# Fitting a nanobody to a DUF6894 surface

The site on this DUF6894 domain-containing protein from Hyphomicrobiales poses a mixed chemical problem. Its strands set greasy valines and leucine among polar side chains, beside loops containing glycine and aspartate. A binder must cover the nonpolar patches without burying polar groups unpartnered.

Target sequence: MGIHYFHCTDGHSLVVDRRGRVARSKRQVEGVATLVAADLMRSAPPTVEWDGWVVSVQDRKGYLVEVVPFPAGRA

Starting nanobody: QVQLAETGGGLVQPGGARTLSCAASESISSFIFMGWYRQAPGKPRELVAEIYRAGVAMYGDSLKGRFTISRDNAANTVNLQMNNLAPEDTALYYCNAKRLVRGEIEDYWGQGTQVTVSS

Co-folded model of the target and the binder:
């Protein structure tokens, strides 16, 4: 496993992860993605709707590794 | 480069059903989102349904639970089942796929398939 980038998007808006983090397993990828999503939700104005947002996890070559939905709020 | 091909459109009677299918020239697992949009004459294009890699689906507000999106990984297609169709569902239905490339969201669109619900 190597460096992964945890970009957040709803298909229209994009929050780019320029830093990345080394992840060693699928479970670690999912855990980091969950933390990234929570951190973004916590830092945003309370009026932001997070329906449809996911963490798009990419490797250093840009290949899609995993897609992790933001924690359910309003489905 | 990326090619999306819609099938399943046509004329249907009110109350009828249709299944649209979108075939992709690349593995559907390479896209963050795939889905269906529609556009009726004189109206903006609107989201019908989209599904992401984990299989979770999201639907446009106006659909009233009549439509179901699904993935078929073996056929490499994304399908939209439409039930209880009404004249307001008449539109050009587009397949869409989204991917991140170089820090930007890239959209890929099919040419669309017409669904016409007779009045």
């Amino acid at each position: 496993m190597g460096i992964h980038y945890f970009h957040c998007t709803d298909g229209h808006s994009l929050v780019v992860d320029r830093r990345g983090r080394v992840a060693r397993s699928k479970r670690q990828v999912e855990g980091v993605a969950t933390l990234v999503a929570a951190d973004l939700m916590r830092s945003a104005p309370p009026t932001v709707e997070w329906d449809g947002w996911v963490v798009s996890v990419q490797d250093r070559k840009g290949y899609l590794v995993e897609v992790v939905p933001f924690p359910a709020g309003r489905a | 480069q990326v090619q999306l091909a819609e099938t399943g459109g046509g004329l249907v009677q009110p109350g009828g059903a249709r299944t649209l299918s979108c075939a992709a020239s690349e593995s559907i697992s390479s896209f963050i989102f795939m889905g269906w949009y529609r556009q009726a004459p004189g109206k903006p294009r609107e989201l019908v349904a989209e599904i992401y890699r984990a299989g979770v689906a999201m639907y446009g507000d106006s659909l009233k639970g009549r439509f179901t999106i699904s993935r078929d990984n073996a056929a490499n297609t994304v399908n939209l089942q439409m039930n209880n169709l009404a004249p307001e569902d008449t539109a050009l239905y587009y397949c869409n796929a989204k991917r991140l490339v170089r820090g930007e969201i890239e959209d890929y669109w099919g040419q669309g398939t017409q669904v016409t619900v007779s009045s």

Every structure and binding effect here is computed, not measured. Numbering runs sequentially along each chain, with no antibody scheme. Each candidate makes swaps in the parent, the best nanobody so far, and replaces it only by improving on it.

## 1. F33S, L100S, G103M

What happens when two large side chains shrink and a glycine grows? Predicted affinity is far lower, with no reliable pose. The parent's Phe33 covers target Thr9, Asp10, Gly11 and Val54, while its Leu100 meets target His7, Leu14 and Gln58. Serines probably leave both patches underfilled, though the methionine may also matter.

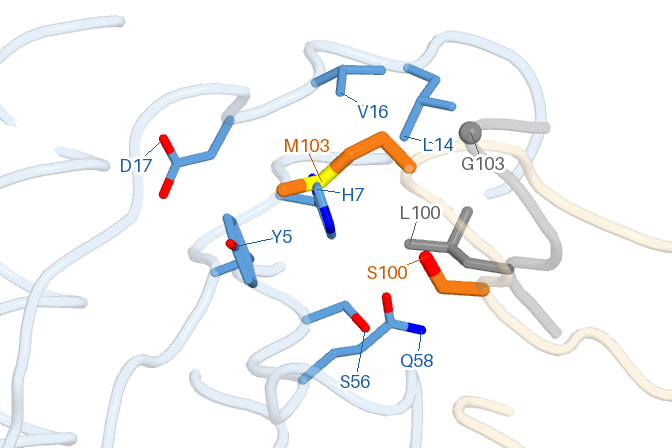
L100S and G103M are overlaid on the parent's pose near target His7, Leu14 and Val16, with old side chains gray, new ones orange and target residues blue. The close-ups each come from a single predicted structure, whose polar contacts are dashed; a bond that most other predictions lack is treated as absent in the text.

## 2. I32Y, L100V

How does a ring in CDR1 fare alongside a shorter CDR3 side chain? The pair is expected to reduce affinity sharply. Binder Ile32 normally rests against target Ser56, Leu64 and Val67. Tyrosine may crowd that patch while valine shortens CDR3's reach, but the new contacts are uncertain.

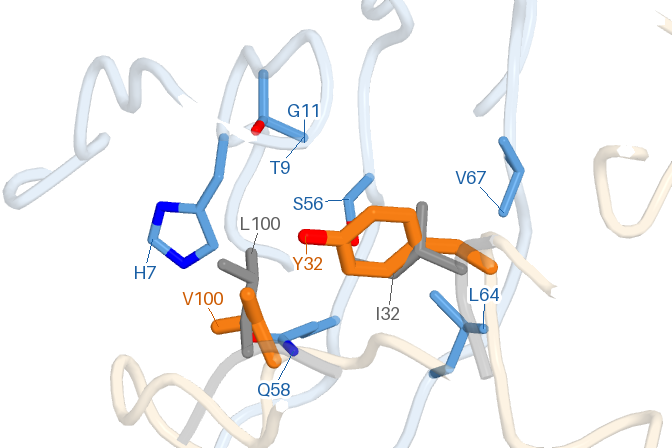
I32Y and L100V appear on the parent's pose beside target His7, Leu64 and Val67.

## 3. S29T, I32Q, K98I

What follows from these shifts in size and polarity? They are predicted to destabilize the complex greatly, leaving its arrangement unclear. The parent's Ser29 grazes target Leu64, and its Lys98 lies against target Gly11. Placing glutamine's amide at the largely greasy patch under binder Ile32 is one plausible cost.

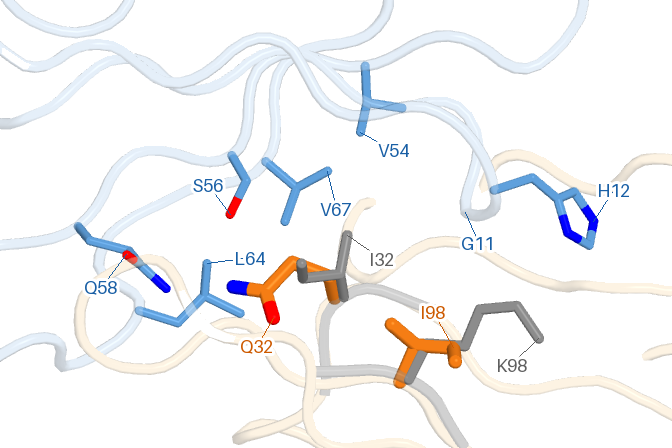
I32Q and K98I are superimposed on the parent near target Gly11, Leu64 and Val67.

## 4. Y52D, L100I, I105E

How do two acids and a leucine isomer perform? Predicted affinity falls steeply, and no dependable pose emerges. The parent's Tyr52 covers target Val54, and its Ile105 meets target Gly11, His12 and Leu14. Carboxylates are costly to strip of water, which may explain the loss and mask any effect of L100I.

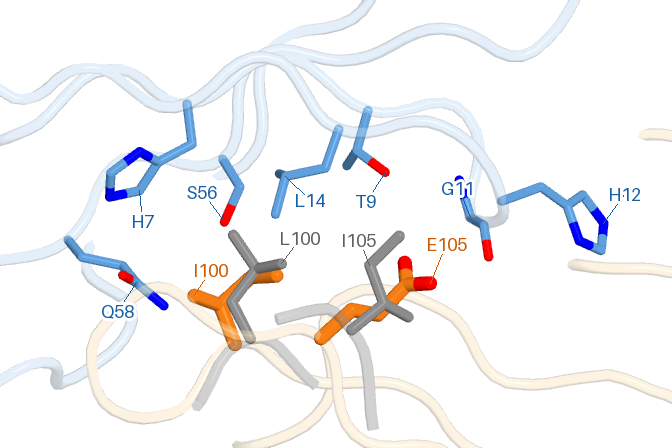
L100I and I105E are laid onto the parent's pose by target His7, His12 and Leu14.

## 5. F33Q, R53I

What if the binder gives up a ring and a charge? Much lower affinity is predicted, without a trustworthy placement. The parent's Arg53 touches target Leu64 and Val67 and hydrogen-bonds to the target's Val65 backbone. Isoleucine's side chain cannot make that bond, and glutamine lacks binder Phe33's broad packing face.

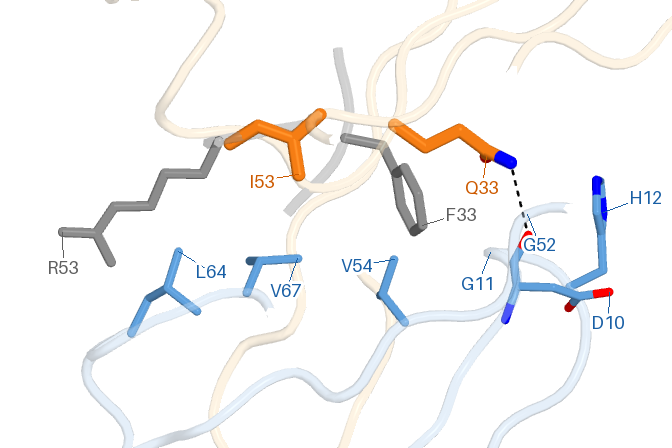
F33Q and R53I are shown with target Gly11, Val54, Leu64 and Val67.

## 6. A54S, I105V

Do two modest swaps make a difference? They are expected to reduce affinity greatly. The parent's Ala54 only brushes target Val67, while valine trims a carbon from the side chain lying on target Gly11, His12 and Leu14. The new pose is unresolved, and the old contacts hardly explain so large a loss.

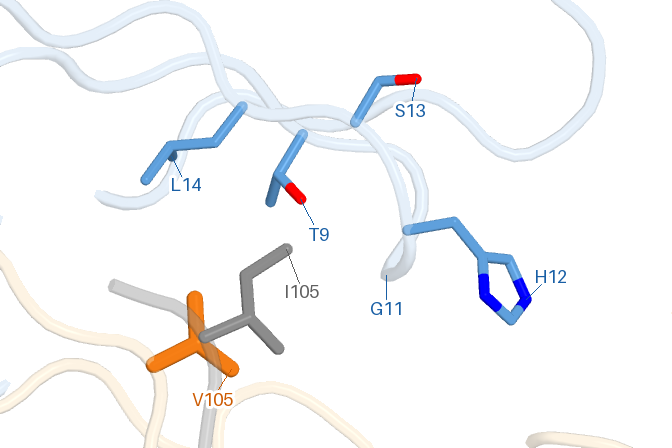
I105V is overlaid on the parent beside target Gly11, His12 and Leu14.

## 7. F33H, R53I

Does histidine partner R53I differently from glutamine? Predicted affinity is again far below the parent's, with no credible pose. Histidine retains a ring at the position facing target Val54, but is smaller and more polar than phenylalanine. The shared R53I could account for either candidate's result.

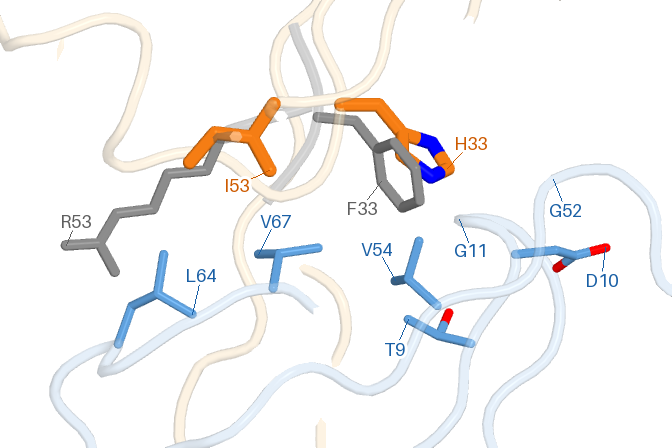
F33H and R53I appear with target Thr9, Val54 and Val67.

## 8. F33Q, Y52F, M58Q

What do two glutamines and a removed hydroxyl bring? Strong destabilization is predicted, and the contacts cannot be assigned. In the parent, Phe33 and Tyr52 share target Val54, while binder Met58 meets target Gly52. Reduced nonpolar cover across this area is a possible cause.

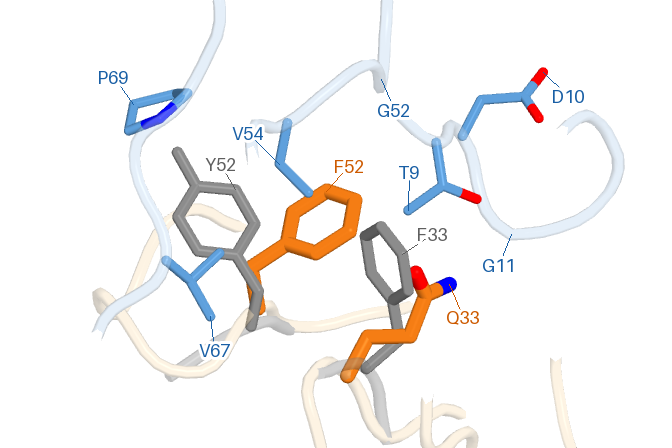
F33Q and Y52F sit on the parent's pose near target Gly52, Val54 and Pro69.

## 9. I32L, G103S

What comes of moving a branch and replacing a glycine? Predicted affinity drops a long way, with no convincing pose. Leucine may fit target Ser56, Leu64 and Val67 less well than isoleucine. The parent's Gly103 scarcely reaches target Leu14 and Val16, so serine's part is unclear.

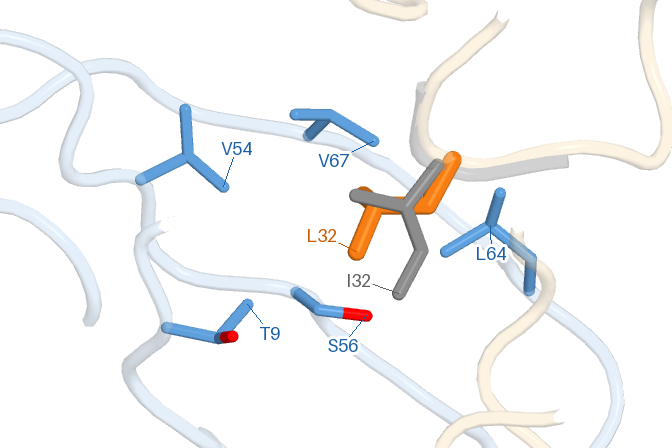
I32L is superimposed on the parent against target Ser56, Leu64 and Val67.

## 10. I32L, A54N

How does the same leucine fare with asparagine in CDR2? Predicted affinity is lower, and the placement remains doubtful. Asparagine enlarges a side chain that just skims target Val67. A second loss involving I32L suggests that shape matters at binder position 32, without isolating that swap.

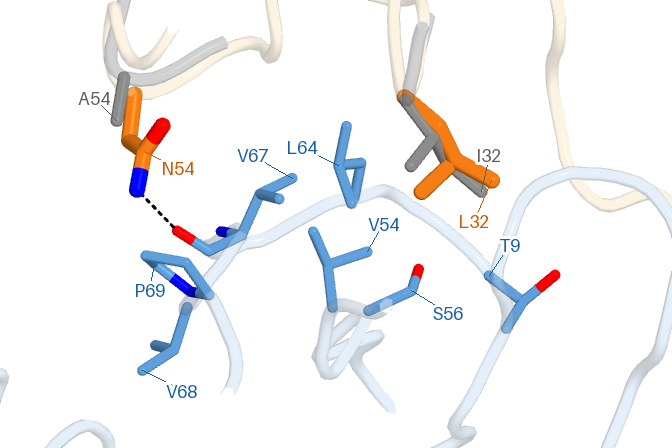
I32L and A54N are drawn with target Leu64, Val67 and Pro69.

## 11. L100I, G103N

What about a moved branch and an amide in CDR3? These swaps are expected to enhance affinity, and this candidate becomes the parent. Binder Ile100 keeps its packing against target His7 and Leu14 and the backbone hydrogen bond to target Gln58, though it stops packing against that residue. Binder Asn103 settles against target Val16, which glycine hardly reaches. That added cover may help, but the swaps are not tested apart.

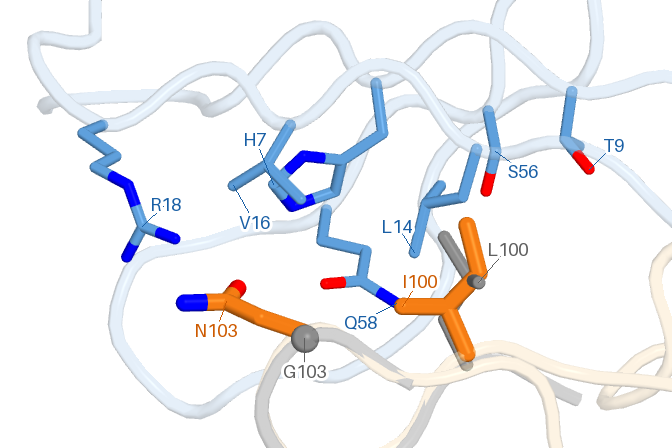
L100I and G103N appear beside target His7, Leu14, Val16 and Gln58.

## 12. Y52L, I100L, N103G

What if CDR3 reverts while binder Tyr52 becomes leucine? The swaps are predicted to destabilize the complex severely. The parent's Tyr52 spans target Val54, Val67 and Pro69. This candidate is simply the starting nanobody plus Y52L, yet it lacks a clear pose, suggesting that leucine replaces the tyrosine poorly.

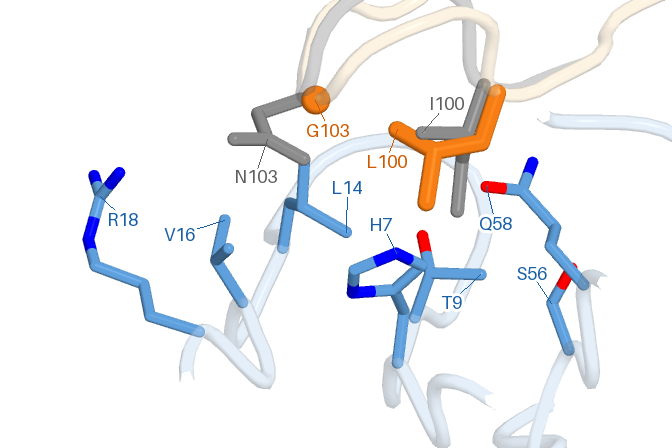
I100L and N103G are overlaid on the parent near target His7, Leu14 and Val16.

## 13. S29Y, I32R, F33Y

How is a bulkier CDR1 received? Predicted affinity is much lower, with no reliable contacts to inspect. Arginine would bring charge to target Leu64 and Val67, a likely mismatch. Its effect cannot be separated from those of the tyrosines, at positions facing target Leu64 and Val54.

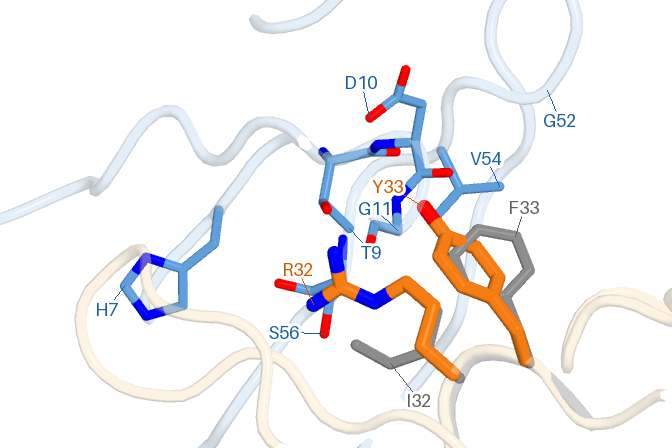
I32R and F33Y are placed on the parent's pose by target Thr9, Val54 and Ser56.

## 14. F33Y, N103R

What does F33Y do alongside arginine in CDR3? Together they are expected to reduce affinity substantially, and the pose is indeterminate. The parent's Phe33 covers target Asp10, Gly11 and Val54, and its Asn103 meets target Val16. A long, charged arginine may suit that valine poorly.

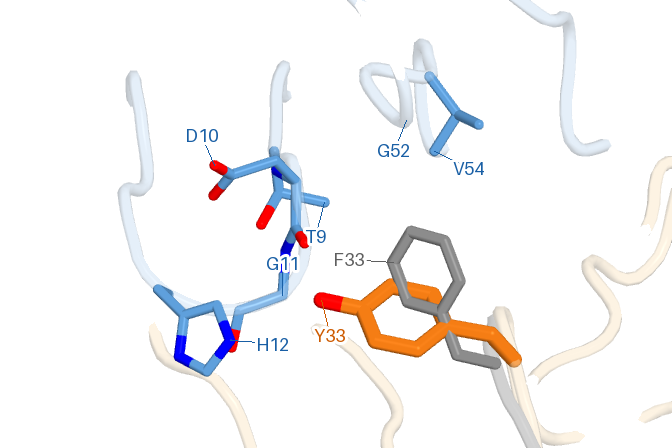
F33Y is laid onto the parent's pose near target Asp10, Gly11 and Val54.

## 15. M58S, K98Q

How do two shorter, neutral side chains compare? Predicted affinity is far lower, with no settled arrangement. The parent's Met58 lies against target Asp51 and Gly52, and its Lys98 against target Gly11. Lost reach, or lost positive charge near these aspartate-bearing loops, could contribute.

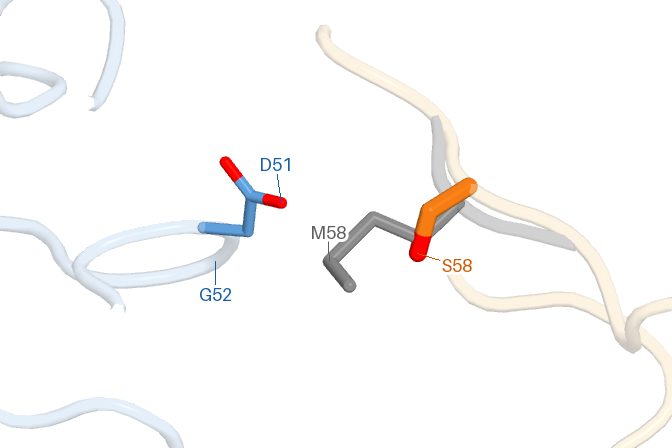
M58S is superimposed on the parent beside target Asp51 and Gly52.

## 16. F33Y, R53Q, M58K

What happens when F33Y accompanies a relocated CDR2 charge? The combination is predicted to stabilize the complex, and all three swaps carry forward. Binder Tyr33 retains phenylalanine's packing and adds hydrogen bonds to the backbone of target Thr9 and Gly52. Binder Gln53 bonds to the target backbone at Val67, where arginine uses Val65. These bonds may outweigh two losses: binder Lys58 merely grazes target Asp51, and binder Ile100 loses its backbone bond to target Gln58. Given the earlier F33Y candidates, context evidently matters.

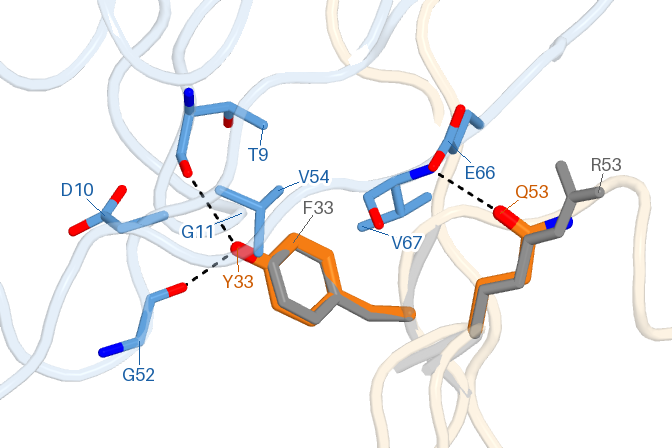
F33Y and R53Q are shown with target Thr9, Gly52, Val54 and Val67.

## 17. Y33K, I100L

What results from lysine in CDR1 and leucine in CDR3? Lower affinity is predicted. Binder Lys33 hydrogen-bonds to target His12, abandoning tyrosine's contacts, while binder Leu100 trades target Gln58 for Ser56. The pose shifts: binder Ile32 leaves target Ser56 and Leu64 for Asp10, Gly11 and Val54, and binder Tyr52 loses target Val54. The missing ring may normally hold the interface in register.

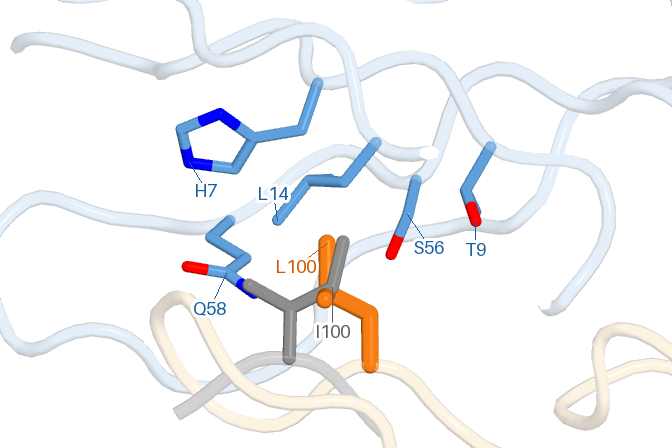
I100L appears with target His7, Leu14, Ser56 and Gln58.

## 18. I32L, N103F

How does I32L combine with a ring in CDR3? The pair is expected to reduce affinity sharply, so the parent stays. Binder Leu32 keeps target Ser56, Leu64 and Val67 but loses Thr9, while binder Phe103 keeps target Val16 and adds His7. These small changes do not explain the size of the drop.

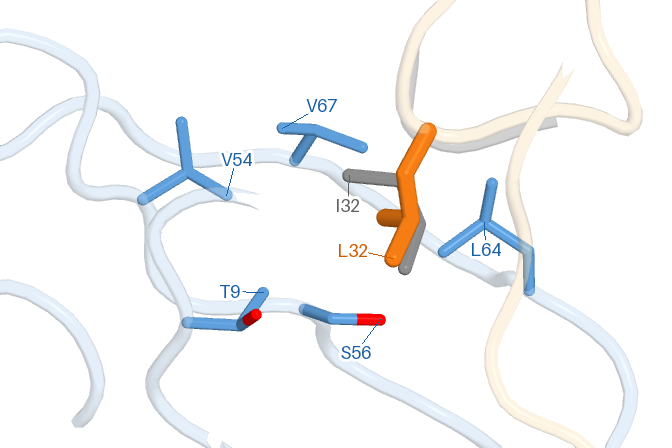
I32L is drawn beside target Thr9, Ser56, Leu64 and Val67.

## What this target wants

Candidate 16 is the best overall, carrying F33Y, R53Q, M58K, L100I and G103N. Its predicted affinity is far higher than the starting nanobody's, and its interface is modelled with moderate confidence.

Final nanobody: QVQLAETGGGLVQPGGARTLSCAASESISSFIYMGWYRQAPGKPRELVAEIYQAGVAKYGDSLKGRFTISRDNAANTVNLQMNNLAPEDTALYYCNAKRIVRNEIEDYWGQGTQVTVSS

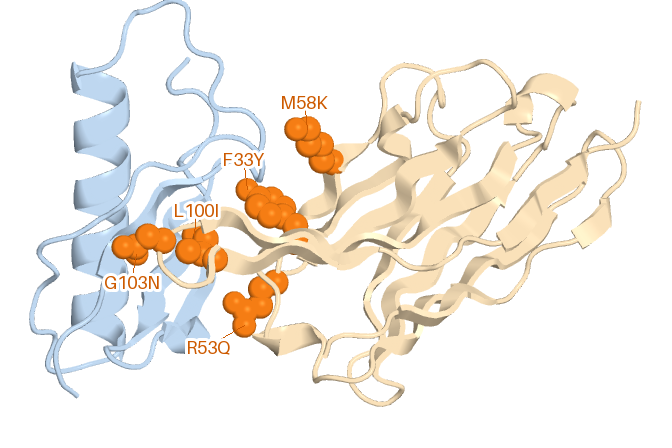
The final complex shows the target in pale blue and the binder in pale orange, with side chains that differ from the start as orange spheres.

The predictions favor branched nonpolar side chains at three binder positions: Ile32 on target Leu64 and Val67, Ile100 on target His7 and Leu14, and Ile105 on target Gly11, His12 and Leu14. They also favor side chains that both pack and hydrogen-bond to the target backbone, as binder Tyr33, Tyr52 and Gln53 do. Binder Asn103 and Lys98 complete the footprint at target Val16 and Gly11.

Candidates fare worse in the predictions when they replace binder Ile32, Tyr52, Lys98 or Ile105, lose the six-membered ring at binder position 33, or put a bulky residue at 103. Even conservative swaps deserve caution, though these lessons come from combinations and remain tentative for any single position.